# Designing a minibinder for a Eubacteriales eL8-family protein

The target is a ribosomal protein eL8/eL30/eS12/Gadd45 domain-containing protein from Eubacteriales.

Target sequence: MNEKERLLSFLGIARRAQKLSMGADAAQEAMQKGKTKLLLLASDLSERSERSARAAAQAASTPVLPAGVTMDEIAFSVGKRTGILAVNDSGFAGKLRAMLEEAAPAGMTEEVDSIDD

Starting binder: SEESDEEFFKMMLDALKDDPEAQKEVRRVYKSGGGGARDKAAELFFINFWDREEVKKKSDKEKEELLEFARKTYGDEAADKLEEYFKRVKAQ

Predicted complex (target, then binder):
């Protein structure tokens, strides 16, 4: 399996384990309640939706990562077409973060929550 | 860098530690020994991402769009397997 297939498979597992809030409203609610450990954004999310999601994540002190996959790819993986996924478990979040950092250049040594987008 | 599919397999089982039925299906797919890596990826998507209740909620249009996406992205065999699954759920 390639890196994208592994990521999408693991997102489906996180959904099956009931550790995902899917979509802007569900993610905002989970972040406001302090449940979310990582927010993932689809590569084709609109600029307006991205700004709104990042603002909500900053208000909740929730780390944000680009997922490197489209909303259509997410739909096939988790069963709902969305550009916003809140990961509500530290174990799942840690594994997803490790996968995403493995796919990225090593120069991302700074903490993701300290990087301005 | 090259990653071991075995390490990813172990990670999936650990993530499913509270769901022995899902663990059983993941083990079945990885121990079958059949098909290439692409076929195994398609089977994992079907096992982990889709269930009967979610399929029943989808409109015919949504199902057609998913089949087209599967064919374009994962190939004809994956799309044919998904179509057969949709037919089995509808027939029950």
């Amino acid at each position: 399996m390639n890196e994208k297939e592994r990521l999408l498979s693991f997102l489906g597992i996180a959904r099956r384990a009931q550790k995902l809030s899917m979509g802007a409203d569900a993610a905002q609610e989970a972040m406001q309640k302090g449940k979310t450990k990582l927010l993932l954004l689809a590569s084709d999310l609109s600029e307006r939706s991205e700004r709104s999601a990042r603002a909500a994540a900053q208000a909740a002190s929730t780390p944000v990562l680009p997922a490197g996959v489209t909303m259509d790819e997410i739909a096939f993986s988790v069963g709902k077409r969305t550009g916003i996924l809140a990961v509500n478990d530290s174990g799942f979040a840690g594994k997803l973060r490790a996968m995403l950092e493995e796919a990225a250049p090593a120069g991302m040594t700074e903490e993701v929550d300290s990087i301005d987008d | 860098s090259e990653e071991s599919d075995e390490e990813f397999f172990k990670m999936m089982l650990d993530a499913l530690k509270d769901d022995p039925e899902a663990q059983k299906e993941v083990r079945r797919v990885y121990k079958s020994g059949g098909g290439g890596a692409r076929d195994k990826a398609a089977e994992l998507f079907f096992i982990n991402f889709w269930d009967r209740e979610e399929v029943k909620k989808k409109s015919d249009k949504e199902k057609e769009e998913l089949l087209e996406f599967a064919r374009k992205t994962y190939g004809d065999e994956a799309a044919d397997k998904l179509e057969e699954y949709f037919k089995r759920v509808k027939a029950q």

All structures and binding changes here are computed predictions, not measurements.

## Around the target's arginines and Phe76

Is the binder predicted to attach better after D19N and E54K? No, far less well, so the starting design remains the reference, the design to beat. Its Asp19 and Glu54 form salt bridges with the target's Arg16 and Arg15, while the mutant has no reliable pose. Removing both negative charges and putting lysine near an arginine may be responsible, but the edits cannot be judged separately.

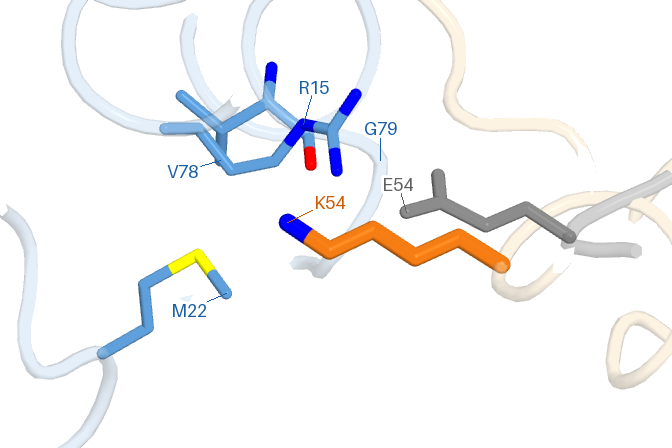
E54K near the target's Arg15, Met22, Val78 and Gly79, with the old side chain gray, the new one orange and target residues blue. Each close-up shows one of several predicted models, with close polar atoms joined by dashes; the text counts only contacts that most of the models share.

Would E3M strengthen the modelled grip? No, it stays roughly where it was. The binder's Glu3, in helix 1, has no steady contact. Methionine adds a backbone hydrogen bond to the target's Arg6, but the binder's Phe8 loses the target's Met99. The reference stands.

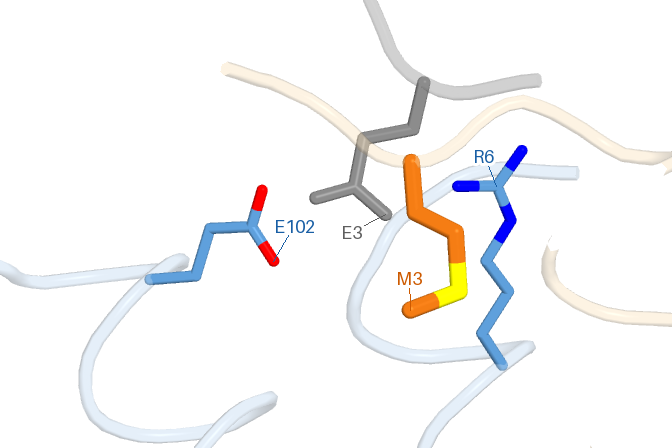
E3M beside the target's Arg6 and Glu102.

Is there any predicted benefit from F49Y? No benefit and no harm, so it is left behind. In helix 3, the binder's Phe49 lies against the target's Gly12 and Ser77 and makes a backbone hydrogen bond to Arg15. Tyrosine instead hydrogen-bonds to the backbone of Ala75 and Phe76 and rests against Phe76 and Gly79, apparently an even trade.

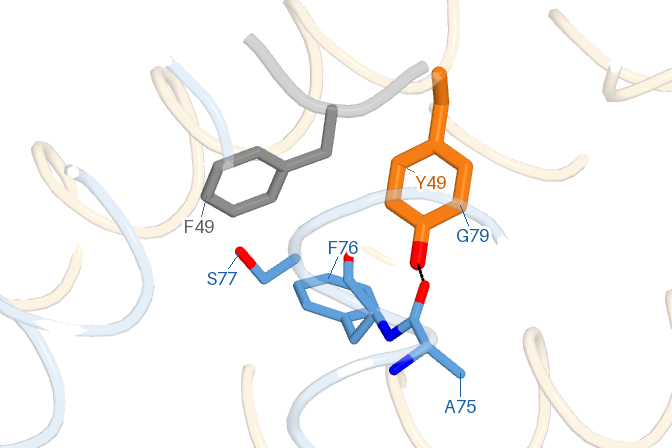
F49Y with the target's Ala75, Phe76, Ser77 and Gly79.

Does E3H make the binder attach better in the model? No, about as before, and the reference stays. Like methionine, histidine makes a backbone hydrogen bond to the target's Arg6. The binder's Phe49 and Trp50 gain contacts, while Glu54 loses its salt bridge, which suggests that bridge is dispensable.

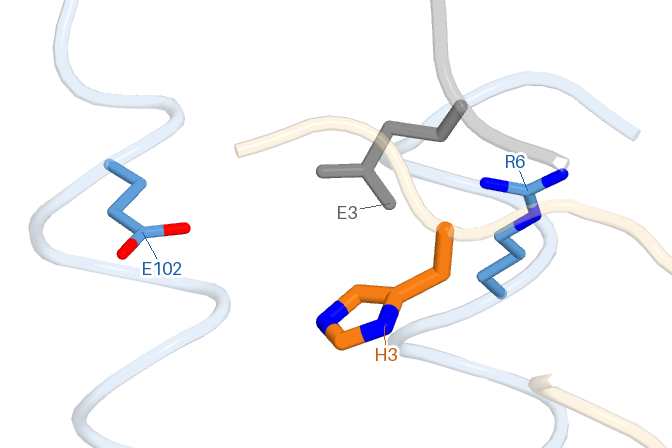
E3H beside the target's Arg6 and Glu102.

Would E3N with A41G tighten the predicted hold? No, it is much the same, and neither is kept. The binder's Asn3 finds no steady partner, and glycine gives up Ala41's faint contact with the target's Met1 and Glu5. Its Phe49 gains Ile13, and Trp50 hydrogen-bonds to the backbone of Phe76. Position 3 seems indifferent to the side chains tried.

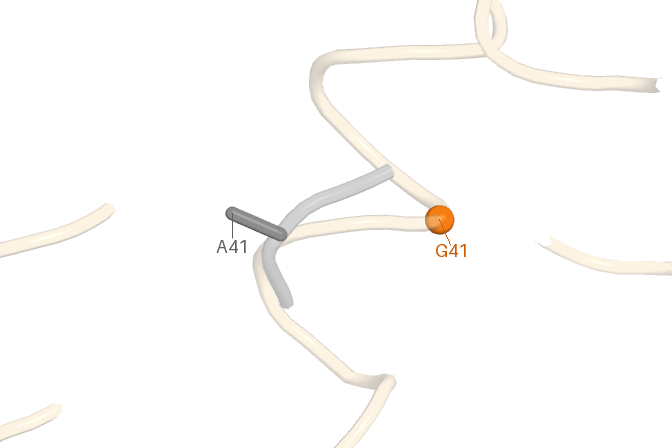
A41G, with no target residue close enough to draw.

Does A22L bring any computed benefit? Yes, a clear one, and this mutant becomes the reference. In helix 2, the binder's Ala22 touches the target's Arg16, whereas leucine reaches Ala17 too. The larger nonpolar side chain probably covers the arginine's hydrocarbon stem and its neighbor more fully. Helix 1 also gains contacts with the target's Phe10 and Lys95, and the improvement comes despite losing Asp19's salt bridge.

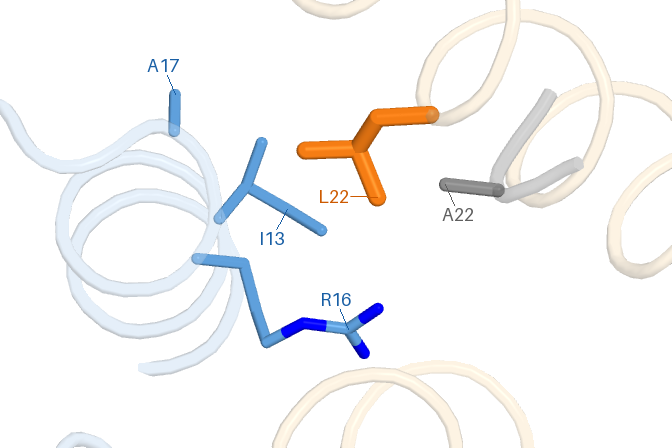
A22L with the target's Ile13, Arg16 and Ala17.

Is attachment expected to improve after L66K and Y85F? No, it is far poorer, with no dependable pose, and both are dropped. The binder's Leu66, in helix 5, sits against the target's Phe76, while Tyr85 has no steady contact. A charge on that hydrophobic patch is the likelier problem, though losing the tyrosine hydroxyl could disturb the binder itself.

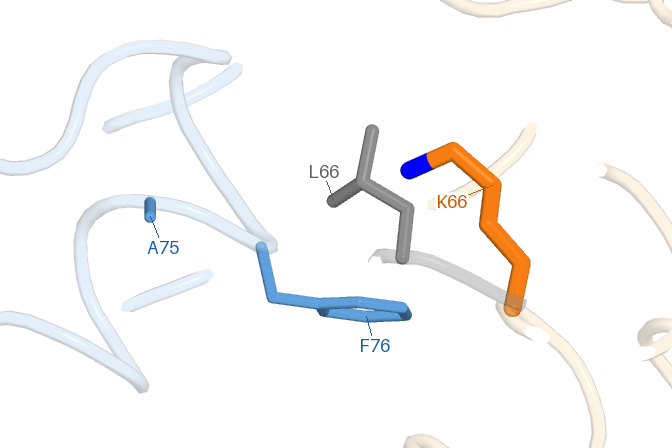
L66K near the target's Ala75 and Phe76.

## Facing the target's first helix

Would S4D and A37V strengthen the predicted grip? No, it hardly moves, and the reference holds. Binder position 4 only grazes the target's Arg6 as either serine or aspartate, so the added charge yields no salt bridge. Val37 loses alanine's contact with the target's Met1, as does the binder's Ala41, suggesting those contacts matter little.

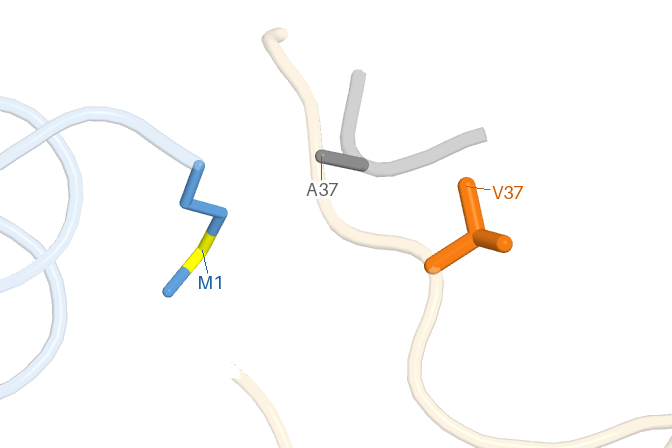
A37V near the target's Met1.

Is there a modelled benefit from F8A with D51W? None: the pair is a severe liability and is discarded. The binder's Phe8 nestles among the target's Met1, Arg6, Ser9, Phe10 and Met99, while Asp51 has no steady contact. The mutant has no trustworthy pose. Alanine probably leaves that site unfilled, although the tryptophan may contribute.

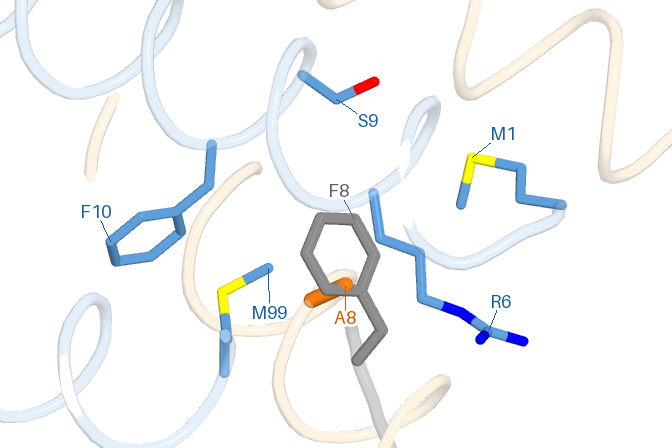
F8A among the target's Met1, Arg6, Ser9, Phe10 and Met99.

Does the binder attach better in the prediction after F8V alone? No, far less well, again without a reliable pose, so Phe8 stays. This time the binder position is isolated. Valine is hydrophobic but short and branched, and probably cannot span the surface from the target's Met1 to Met99 as the ring does.

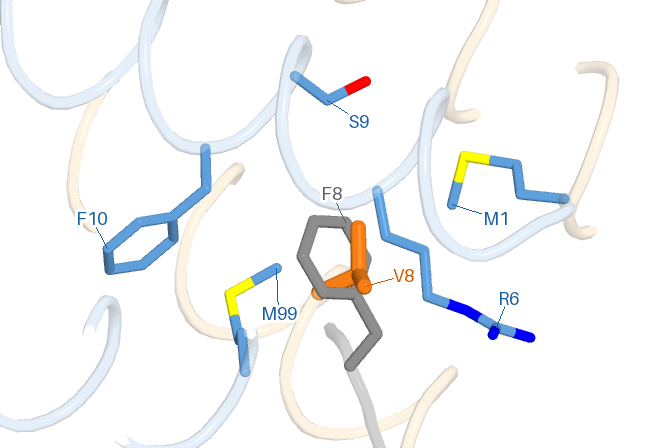
F8V among the target's Met1, Arg6, Ser9, Phe10 and Met99.

## The loop after helix 3 and the later helices

Would W50R and E65S strengthen the computed grip? Yes, they do, and both enter the reference. Neither the binder's Trp50 nor its Glu65 has a steady contact beforehand. Arg50 now brushes the target's Arg16 and Ser65 brushes Phe76, while the binder's Phe45 and Tyr74 lose Phe76. These contacts do not explain the gain, and neither edit can claim it alone.

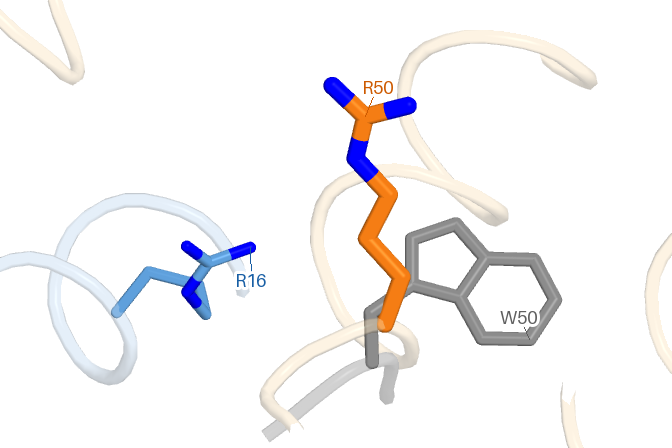
W50R beside the target's Arg16.

Is any benefit predicted from F46V with E54D? Yes, a clear benefit, and the mutant takes over as the reference. Binder position 46 has no steady contact either way. Glu54 only skims the target's Arg15, whereas the shorter Asp54 rests against Gly79. The binder's Phe45 regains Phe76, and Asn48 trades a hydrogen bond to Arg15 for one to Ser9's backbone and packing against Ile13. Helix 3 may be seated better, though the credit belongs to the pair.

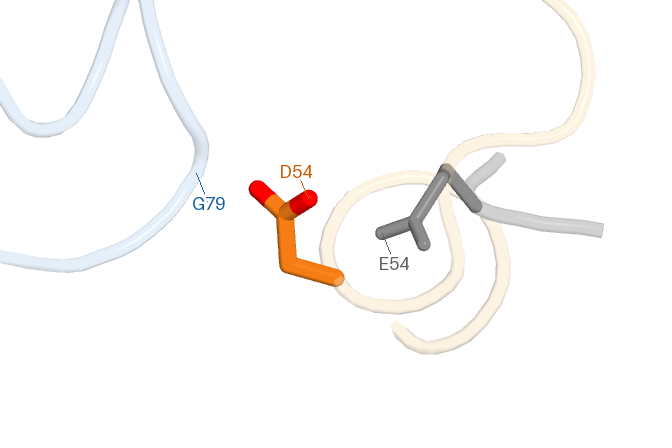
E54D beside the target's Gly79.

Does modelled attachment improve after A42V and L82F? No, it worsens, and neither is adopted. The binder's Ala42 and Leu82 have no steady target contact, nor does Val42. Phe82 reaches the target's Phe76 from helix 6, and the binder's Phe45 gains Leu8. Added contact is not enough here, perhaps because the bulkier side chains crowd the binder's own packing.

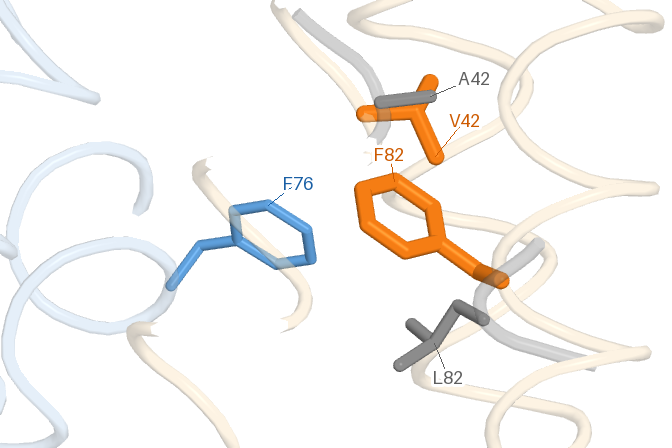
L82F and A42V, with the target's Phe76.

Would G33A with L82F strengthen the expected grip? No, it weakens it, leaving the reference unchanged. Binder loop position 33 has no steady contact before or after. Phe82 again meets the target's Phe76, and the binder's Arg52 loses Gly79. Suspicion falls on L82F, shared by both mutants, though it is never tested alone.

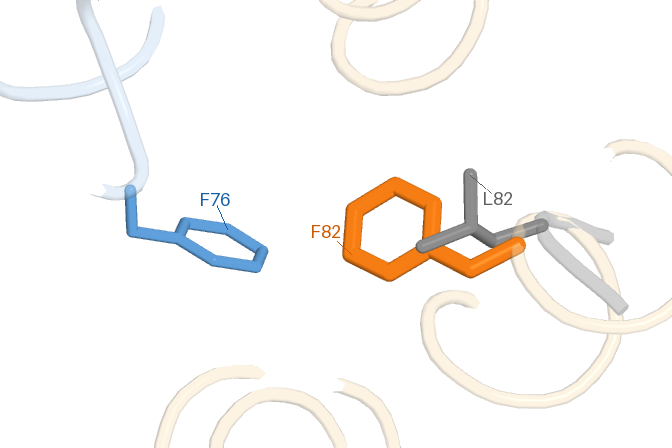
L82F next to the target's Phe76.

Does K58Q offer a predicted benefit? No, it is a liability, so Lys58 stays. This binder loop residue hydrogen-bonds to the backbone of the target's Gly79 in the starting design, but has no steady contact in the reference, and neither does glutamine. The contacts leave the loss unexplained.

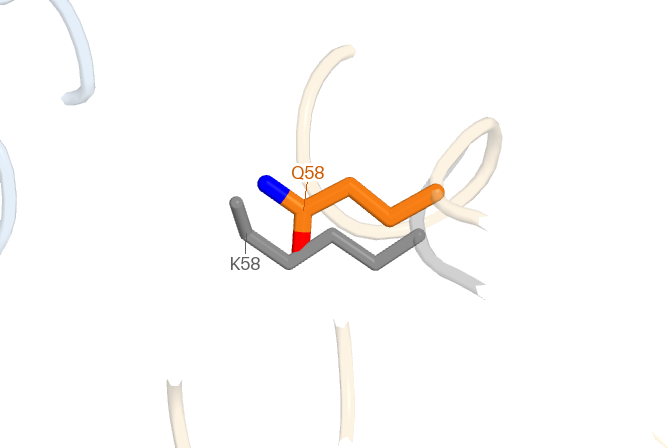
K58Q, with no target residue within drawing range.

## The middle of helix 3

Is the binder predicted to attach better after L44A? No, far less well, with no credible pose, and the edit is rejected. The binder's Leu44 only grazes the target's Ser9, too little to explain such a loss. It may instead brace the helices that form the binding face, which alanine could be too small to do.

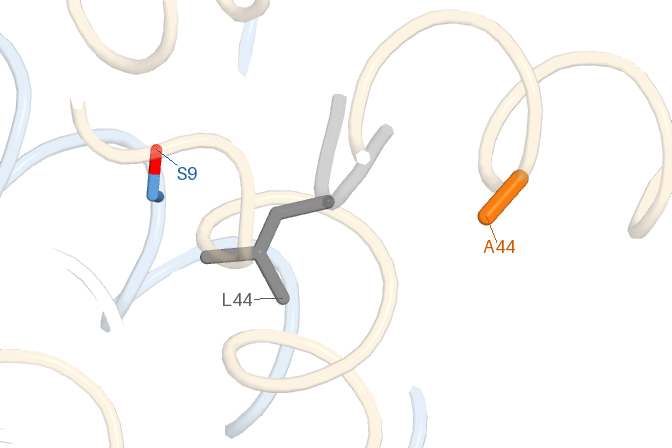
L44A near the target's Ser9.

Would N48D strengthen the modelled grip? No, it weakens it greatly, so Asn48 stays. This binder residue hydrogen-bonds to the backbone of the target's Ser9 and Ile13 and lies against Gly12 and Ile13. Aspartate replaces all that with a salt bridge to Arg15, and the binder's Phe49 and Arg50 lose contacts too. Aspartate lacks the amide's hydrogen-bond donor, and its charge probably suits this close-fitting site poorly.

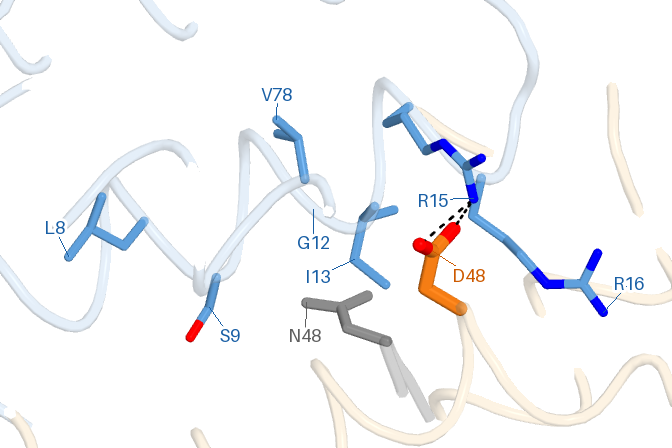
N48D among the target's Ser9, Gly12, Ile13, Arg15 and Arg16.

## The whole interface

The best design carries A22L, F46V, W50R, E54D and E65S. It is predicted to bind far better than the start, with a confidently modelled interface.

Final binder: SEESDEEFFKMMLDALKDDPELQKEVRRVYKSGGGGARDKAAELFVINFRDREDVKKKSDKEKESLLEFARKTYGDEAADKLEEYFKRVKAQ

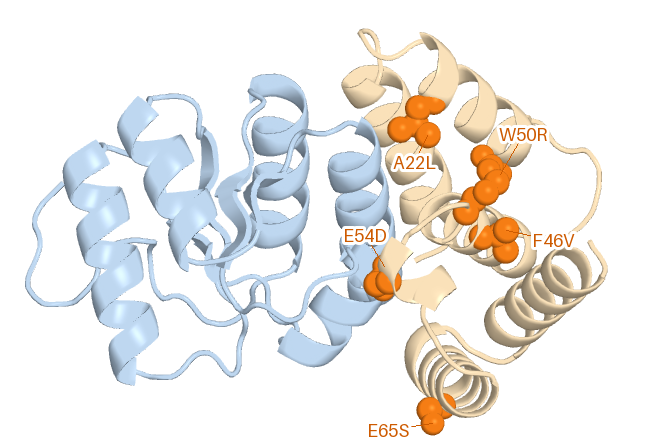
The final complex, with the target pale blue, the binder pale orange and side chains that differ from the start as orange spheres.

The predictions favor a large aromatic side chain at binder position 8, against the target's Met1, Arg6, Phe10 and Met99. Nonpolar Met11, Met12, Ala15 and Leu16 extend that surface over the target's Ile13, Phe92 and Lys95. Leucine is preferred to alanine at 22, facing Arg16 and Ala17, and at 44, probably for support. Position 48 favors a neutral amide that can hydrogen-bond to the target's backbone.

The target's Phe76 is surrounded by the binder's hydrophobic Phe45, Phe49, Leu66, Phe69, Ala70 and Tyr74, with tyrosine tolerated at 49. The binder's Arg52 hydrogen-bonds to the nearby backbone, and its Asp5, Asp14 and Arg38 pair with the target's Arg6, Lys95 and Glu5, although none of these is edited.

The predictions argue against shrinking Phe8 or Leu44, putting aspartate at 48, or swapping Lys58 for glutamine. Less certainly, since they come from paired edits, they also disfavor lysine at 54 or 66 and phenylalanine at 82. Overall, they favor close nonpolar fit and backbone hydrogen bonds over an extra salt bridge.